# Fitting a minibinder to a fungal phosphatase

The target is a phosphotyrosine protein phosphatase I domain-containing protein from the fungal group Agaricomycotina. The binder was an 86-residue miniprotein.

Target sequence: MASTSDAPQLKVLIVCLGNICRSPMGEAVLQDIAKKRGLDIVVDSCGTAGYHVGDEPDERTIAVCQKHGVPISSHARKVAKSDFTQFTHILASDENNFKNLISIKPENATAEVRLWGSYLDGKSIPDPYYGRTNAFENVFQQCVRLSNAFLDDVTAKANL

Starting binder: MPPKGLKSEDHFKDLIKLLRALLDGEDIEDVEFEVEYPEEQKEFMRELAEDLKNGLPEEEFKEFLEEMEEGGTVEENHRIMRKFIR

Folding the sequences together gives this model.
């Protein structure tokens, strides 16, 4: 009977286009849930475009995280090729983010690159800019579900 | 805060030229700029244009480009950028 639970530390990078709405929220939510589970994981976020580099998250992202008591503190950055060897998982917010990540992934990449929704329902996280009332709350709740699905999957695999 | 390289109407005219070339399937290395740029600035603008072409759904990229082409001021163009790049 072989068994080990000493998997390497999870290092998870959440990705969207601008790194001011979806991915900072996803970073904050995943980190919060992991801490509440007693899991010691590294979580970060970045964007596929560098227009917002250095900016704080969108005020609405900050507000919805604050409403739910979820700490958020980040500054936008662009995805780097080194991310593909420094993180264990790179999770795309939508299909275009995923396609972009695959197109720039270096041959020596070690990170598992997936659509975040592939852990749950296969759905992208919609950009809340075009959303109606509650768009940011809906994205927040989706990040909660995606975080739980991801952590359930990776903790089950580590026990194998 | 807006990036350093997008501070004038001519900077935006040149970014728009890159975006249009990408939509039309043209080589962005052949785009003639309004402004003489250091190579680092040219790389920033080309990379940004490519990232937006790849990062926005095609329908949304076309809408973005049309709005940018109709924008007339630096402030309006930054407002359009913030609208589409989240």
């Amino acid at each position: 009977m072989a068994s080990t639970s000493d998997a390497p530390q999870l290092k998870v990078l959440i990705v969207c286009l601008g790194n001011i709405c979806r991915s900072p929220m996803g970073e904050a939510v995943l980190q919060d849930i992991a801490k509440k589970r007693g899991l010691d994981i590294v979580v970060d976020s970045c964007g596929t475009a560098g227009y917002h580099v250095g900016d704080e998250p969108d005020e609405r992202t900050i507000a919805v995280c604050q409403k739910h008591g979820v700490p958020i503190s980040s500054h936008a950055r662009k995805v780097a090729k080194s991310d593909f060897t420094q993180f264990t998982h790179i999770l795309a917010s939508d299909e275009n983010n995923f396609k972009n990540l695959i197109s720039i992934k270096p041959e020596n990449a070690t990170a598992e690159v997936r659509l975040w929704g592939s852990y749950l329902d296969g759905k992208s996280i919609p950009d809340p800019y075009y959303g109606r009332t509650n768009a940011f709350e809906n994205v927040f709740q989706q990040c909660v579900r995606l975080s739980n699905a991801f952590l359930d999957d990776v903790t089950a695999k580590a026990n194998l | 805060m807006p990036p350093k390289g997008l501070k004038s109407e001519d900077h935006f005219k040149d970014l728009i030229k890159l975006l249009r070339a990408l939509l039309d399937g043209e080589d962005i290395e052949d785009v003639e700029f309004e402004v003489e740029y250091p190579e680092e600035q040219k790389e920033f603008m080309r990379e940004l244009a490519e990232d937006l072409k790849n990062g926005l759904p095609e329908e949304e990229f076309k809408e973005f480009l049309e709005e940018m082409e109709e924008g007339g001021t630096v402030e309006e163009n930054h407002r359009i950028m913030r609208k589409f790049i989240r």

The site centered on the target's C16 to R22 segment, which has the pattern of a phosphate-binding loop. Around it lay the loop from T48 to H52, the charged D58, R60, K78 and D127, and the helical N96, N100, Y129 and Y130.

All structures here were modeled, so every effect on binding is a prediction and none was measured. Each mutant was built from the best design so far and compared with it. Changes always refer to the binder, and the residues they touch belong to the target.

## The binder's termini and helix 4

The first mutant combined M1→V with R82→P. M1 had hydrogen-bonded through its backbone to the target's D55, while R82, in helix 4, grazed Y51 and H52. Predicted affinity fell sharply, and the model found no reliable placement for the binder. Proline lacks the amide hydrogen a helix needs and may have distorted helix 4, though it was not tested alone.

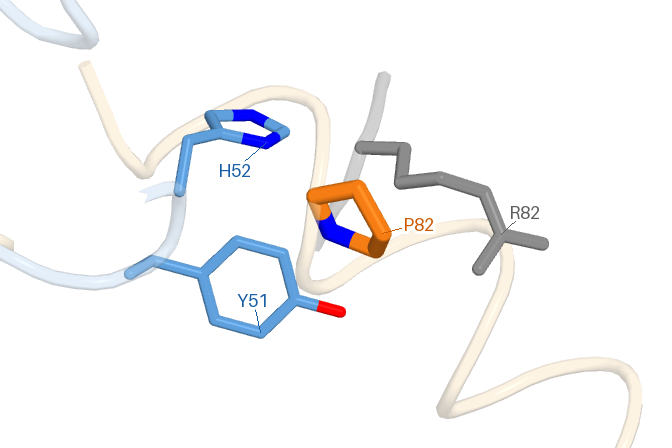
R82→P overlaid on the earlier pose near the target's Y51 and H52, with the old side chain gray, the new one orange and target residues blue. Throughout, dashed lines are the polar contacts of just the one model drawn; the text follows the consensus of the predictions, so the two can differ.

Next came L6→F, H78→F and R86→Y. L6 and H78 both rested against the target's Y51, and H78 also hydrogen-bonded to it. The C-terminal R86 made backbone hydrogen bonds to I20 and C21 and lay against C21, D127 and Y129. The calculation strongly disfavored this set and left its pose uncertain. Phenylalanine cannot reproduce histidine's hydrogen bond, one of several possible causes.

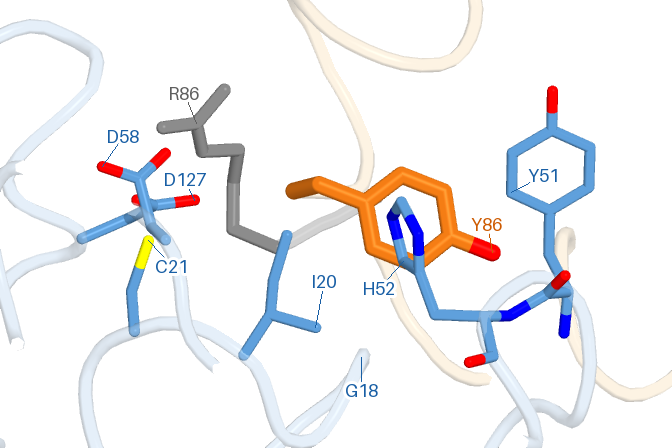
R86→Y overlaid on the earlier pose, with the target's G18, I20, C21, D58 and D127 among its neighbors.

P3→F, L56→N and I85→S altered three nonpolar contacts. P3 had touched the target's Y51 and L56 its L17, while I85 nestled among L17, Y51 and H52, with a backbone hydrogen bond to H52. The result was a large predicted loss, with no dependable pose. Small polar groups probably covered L17 poorly.

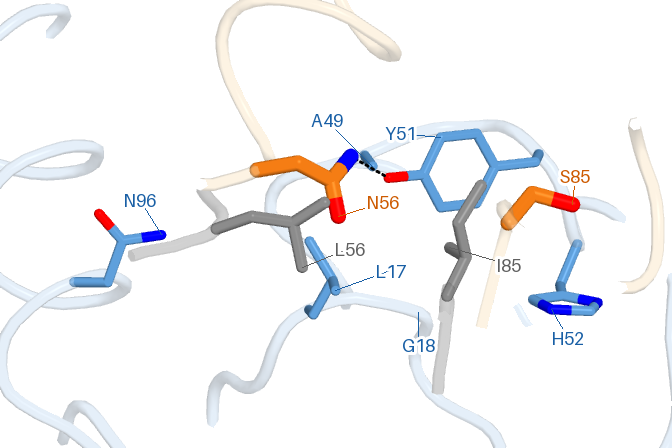
I85→S and L56→N near the target's L17, Y51, H52 and N96.

L48→F, at a helix 2 position that skimmed the target's A49 to Y51, was paired with R86→K beside C21, D127 and Y129. This mutant was predicted to bind far more weakly and could not be docked with confidence. Lysine kept the charge but not arginine's flat, hydrogen-bonding tip, and the new ring may have crowded helix 2. The starting design remained the best so far.

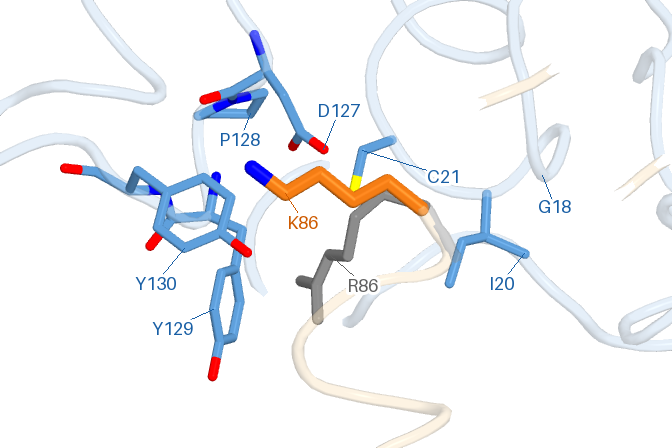
R86→K overlaid on the earlier pose near the target's I20, C21, D127 and Y129.

## Helices 2 and 3 at the rim

Another mutant carried M1→Q, G5→K and E60→R. M1 had its backbone bond to D55, G5 had no lasting partner, and E60, in helix 3, sat near the target's similarly negative D127. Predicted affinity rose, and all three changes were carried forward. Neither Q1 nor K5 held a steady contact, but the binder's new R60 lay against Y130 and hydrogen-bonded to it. Trading repulsion for an attractive contact is the likeliest explanation, although that change was not isolated.

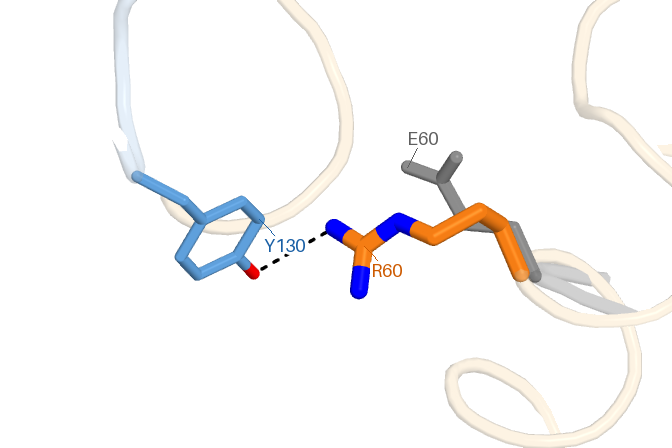
E60→R beside the target's Y130.

S8→T changed a residue with no regular target contact, and N54→V changed one in helix 2 that brushed N96 and N100. The pair was favored by the calculation and became the best design so far. T8 stayed clear of the target, while V54 sat against N100 and hydrogen-bonded through its backbone to N96. A compact nonpolar side chain may have let the helix settle closer.

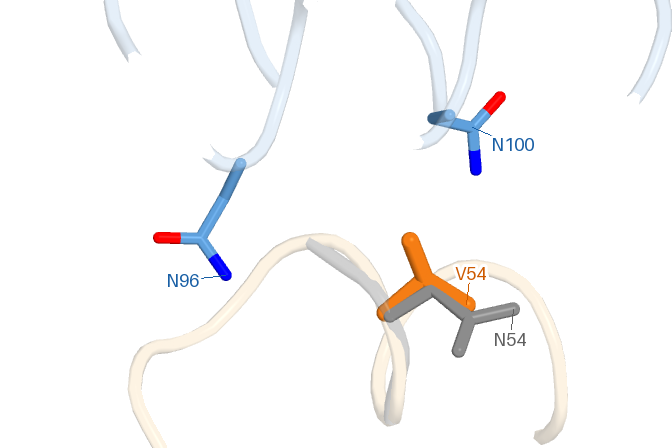
N54→V next to the target's N96 and N100.

L48→M and G55→E followed, both in helix 2. L48 had lightly touched the target's A49 to Y51, and G55 had just reached L17 and N96. A steep predicted loss resulted, with no trustworthy placement. Glycine has no side chain, and there may have been little room for one here.

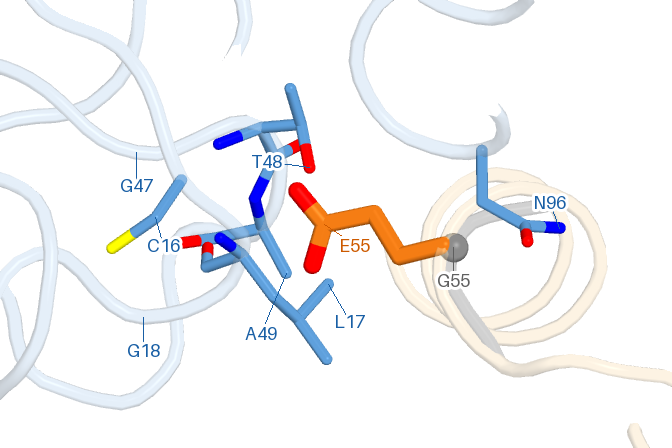
G55→E overlaid on the earlier pose near the target's L17, T48, A49 and N96.

## The C-terminal arginines and their surroundings

G71→A altered a helix 3 residue without a steady target partner, and R82→K altered one that now leaned on H52. The calculation heavily disfavored the pair and settled on no clear pose. The contacts do not explain so large an effect from such modest changes.

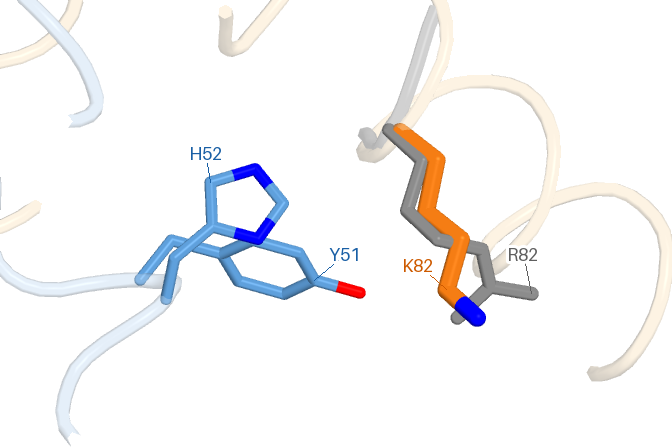
R82→K overlaid on the earlier pose by the target's Y51 and H52.

The next mutant combined V54→N, R82→K and R86→V. V54 had engaged N96 and N100, and R82 had engaged H52. By now R86 made backbone hydrogen bonds along the target's G18 to C21, touched C21, D127 and Y129, and formed a salt bridge with D58, despite the target's positive R60 nearby.

Predicted affinity dropped a long way. N54 only grazed its neighbors, K82 stayed on H52, and L48 picked up Y51. V86 still touched C21, D127 and Y129, but the salt bridge and backbone bonds were gone. Arginine's side chain may have held the terminus where the phosphate-binding loop could grip it.

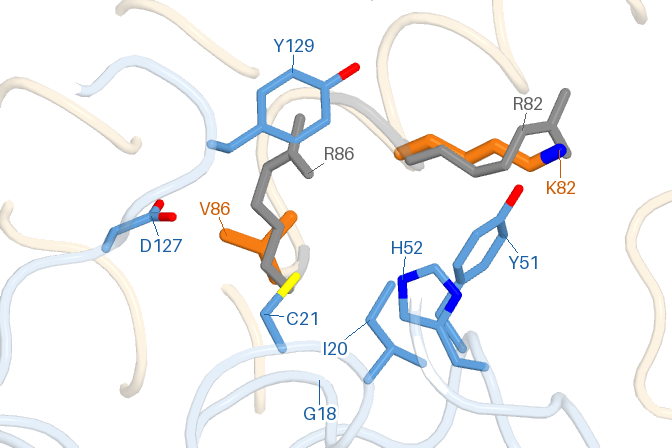
R86→V and R82→K near the target's I20, C21, H52, D127 and Y129.

F44→Q, G55→W and R82→Y replaced residues that had skimmed the target's G50, skimmed L17 and N96, and rested on H52, respectively. This mutant was predicted to bind much more weakly, and its position was unresolved. Tryptophan in place of glycine could easily have obstructed helix 2.

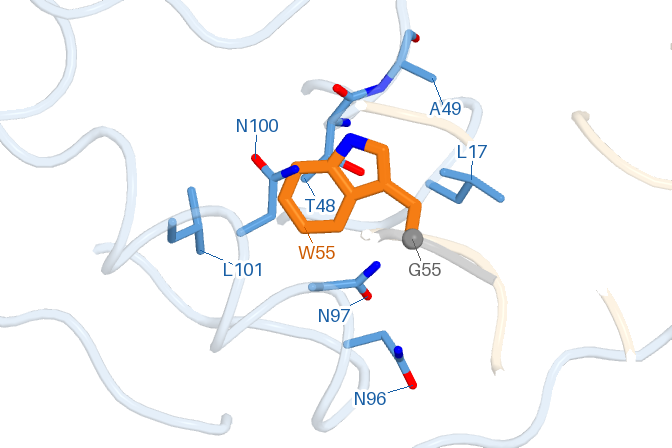
G55→W overlaid on the earlier pose near the target's L17, N96, N97 and N100.

N77→M, at a helix 4 position with no stable target contact, accompanied R86→V, at the residue bonded to the phosphate-binding loop and D58. The predicted loss was large. The binder shifted, neither new residue held onto the target, and I85 no longer rested on H52. This suggested that R86 helped position the whole tail, though M77 may have contributed.

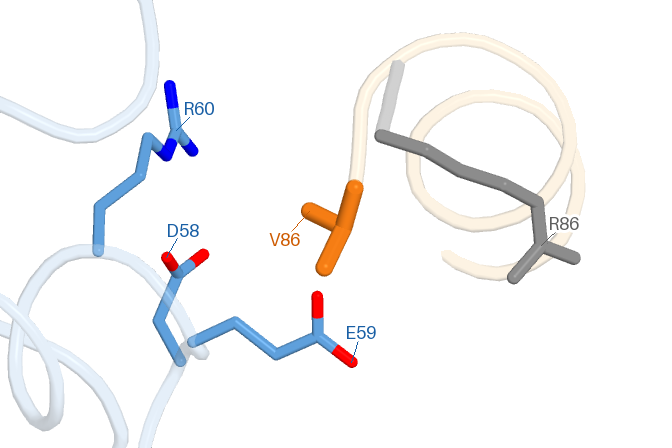
R86→V with the old binder overlaid on the new pose, near the target's D58, E59 and R60.

R82→K and R86→V were then tried as a pair, replacing the arginines that met the target's H52 and phosphate-binding loop. Predicted affinity fell. K82 touched I20 and H52 and formed a salt bridge with E59, while L48 gained Y51 and L52 gained L17. Those additions apparently could not offset the backbone bonds and D58 bridge that V86 again lacked. The loss was smaller than when V54→N had been included, which supported valine over asparagine at binder position 54.

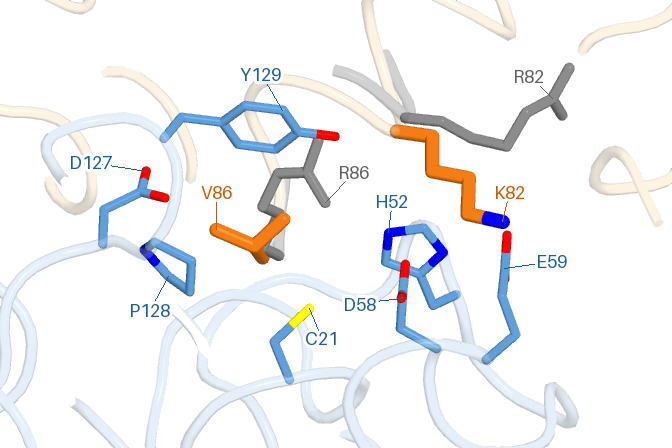
R86→V and R82→K near the target's C21, H52, D58, E59 and D127.

## Helix 2 and its neighbors

D51→Q, V54→Y and R60→T came together. The binder's D51 had lain against T48 and A49 and formed a salt bridge with K78, V54 had met N96 and N100, and its R60 had held Y130. The calculation disfavored them by a wide margin.

Q51 touched T48, A49 and K78 and hydrogen-bonded to the G50 backbone, but being neutral it made no salt bridge. The binder's E47 lost K78 too. Y54 scarcely reached its neighbors and T60 had no steady partner, although P3 regained Y51. Several supports had gone at once, so the blame could not be divided.

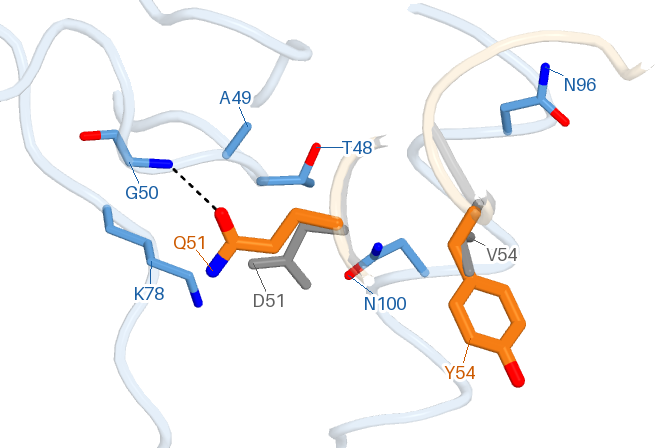
D51→Q and V54→Y near the target's T48, A49, G50, K78, N96 and N100.

In L6→V, L52→F and G55→L, the original L6 had rested on the target's Y51, while L52 grazed L17 and A49, and G55 grazed L17 and N96. Predicted affinity plunged, leaving no credible pose. Added bulk on helix 2 was a plausible cause, consistent with the other replacements of G55.

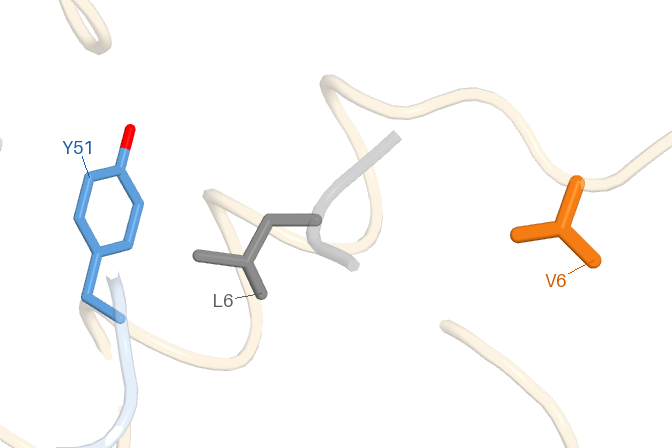
L6→V overlaid on the earlier pose beside the target's Y51.

L6→F, E47→D and V54→A changed the contact with Y51, a salt bridge with K78, and the contacts with N96 and N100. This mutant was predicted to bind more weakly. F6 kept Y51, L48 gained it, and R82 formed a salt bridge with D58, but D47 and A54 only brushed their former partners. Both were probably too short. Since asparagine and tyrosine also made little contact from position 54, shape seemed to matter there as well as size.

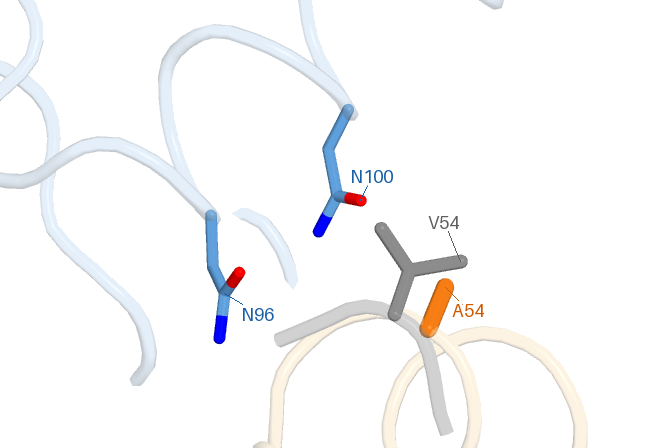
V54→A next to the target's N96 and N100.

## Around the target's H52 and K78

P38→S changed a loop residue with no persistent target contact, alongside R82→K on H52. The outcome was a predicted loss. S38 remained uninvolved and K82 still lay on H52, so the contacts offered no explanation.

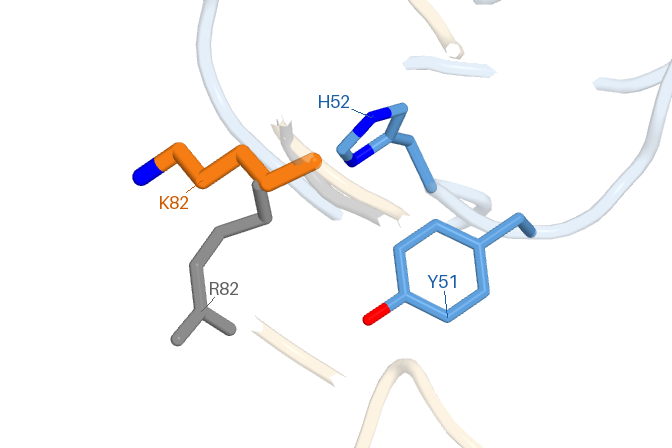
R82→K beside the target's Y51 and H52.

L48→T replaced a light contact with the target's A49 to Y51, and R86→V replaced the arginine linking the phosphate-binding loop and D58. Predicted affinity fell substantially. T48 of the binder found no steady partner, and V86 kept only its packing against C21, D127 and Y129. The binder's D51 lost the target's T48, and the backbone bond to N96 moved from V54 to G55. Helix 2 may have slipped while the tail loosened.

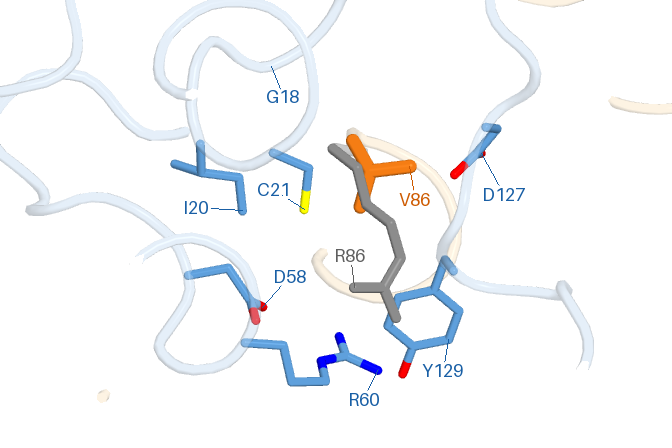
R86→V near the target's G18, I20, C21, D58, D127 and Y129.

E47→R, L56→N and R82→K changed the residues that had met the target's K78, L17 and H52, respectively. The mutant was strongly disfavored by the calculation, and its placement was doubtful. Arginine facing K78 would turn attraction into repulsion, and asparagine would be a poor partner for the nonpolar L17.

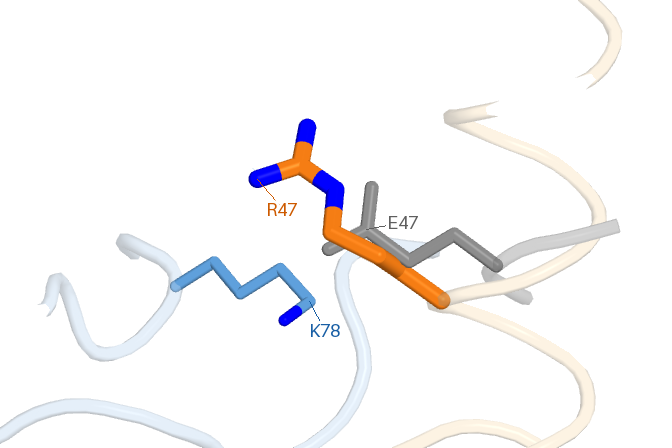
E47→R overlaid on the earlier pose beside the target's K78.

## The assembled interface

The best design overall carried M1→Q, G5→K, S8→T, N54→V and E60→R. It was predicted to bind far more tightly than the starting design, and its interface was modeled with confidence.

Final binder: QPPKKLKTEDHFKDLIKLLRALLDGEDIEDVEFEVEYPEEQKEFMRELAEDLKVGLPEERFKEFLEEMEEGGTVEENHRIMRKFIR

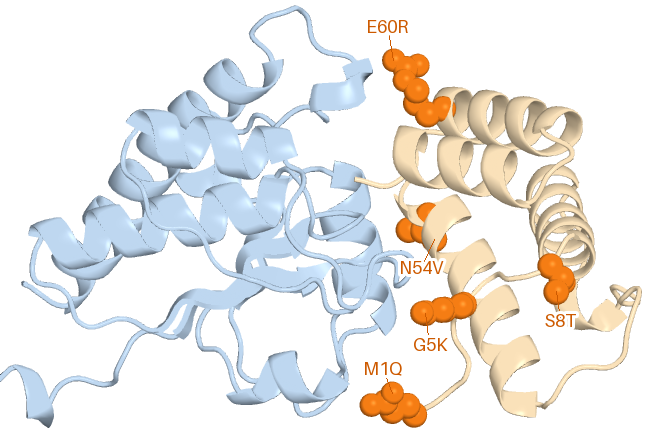
The final complex, with the target pale blue, the binder pale orange and side chains that differ from the start shown as orange spheres.

## What the target wants

The predictions favor a C-terminal arginine at binder position 86, with its backbone bonded to the target's G18 to C21 and its side chain paired with D58. Next to it, they favor nonpolar cover from I85 and L56 over the target's L17, and from L6, M81 and I85 around Y51. The binder's H78 adds a hydrogen bond to Y51, K83 one to Y129, and R82 rests on H52.

At the rim, the models prefer acidic residues at binder positions 47 and 51 facing the target's K78, with the longer glutamate at 47. They also prefer valine at 54 against N100, and arginine at 60 reaching Y130.

The calculations argue against replacing the binder's R86, R82 or L48, adding a side chain at G55, making L56 or I85 polar, or placing like charges opposite the target's K78 and D127. Because the changes came in groups, these preferences are inferences from patterns across mutants.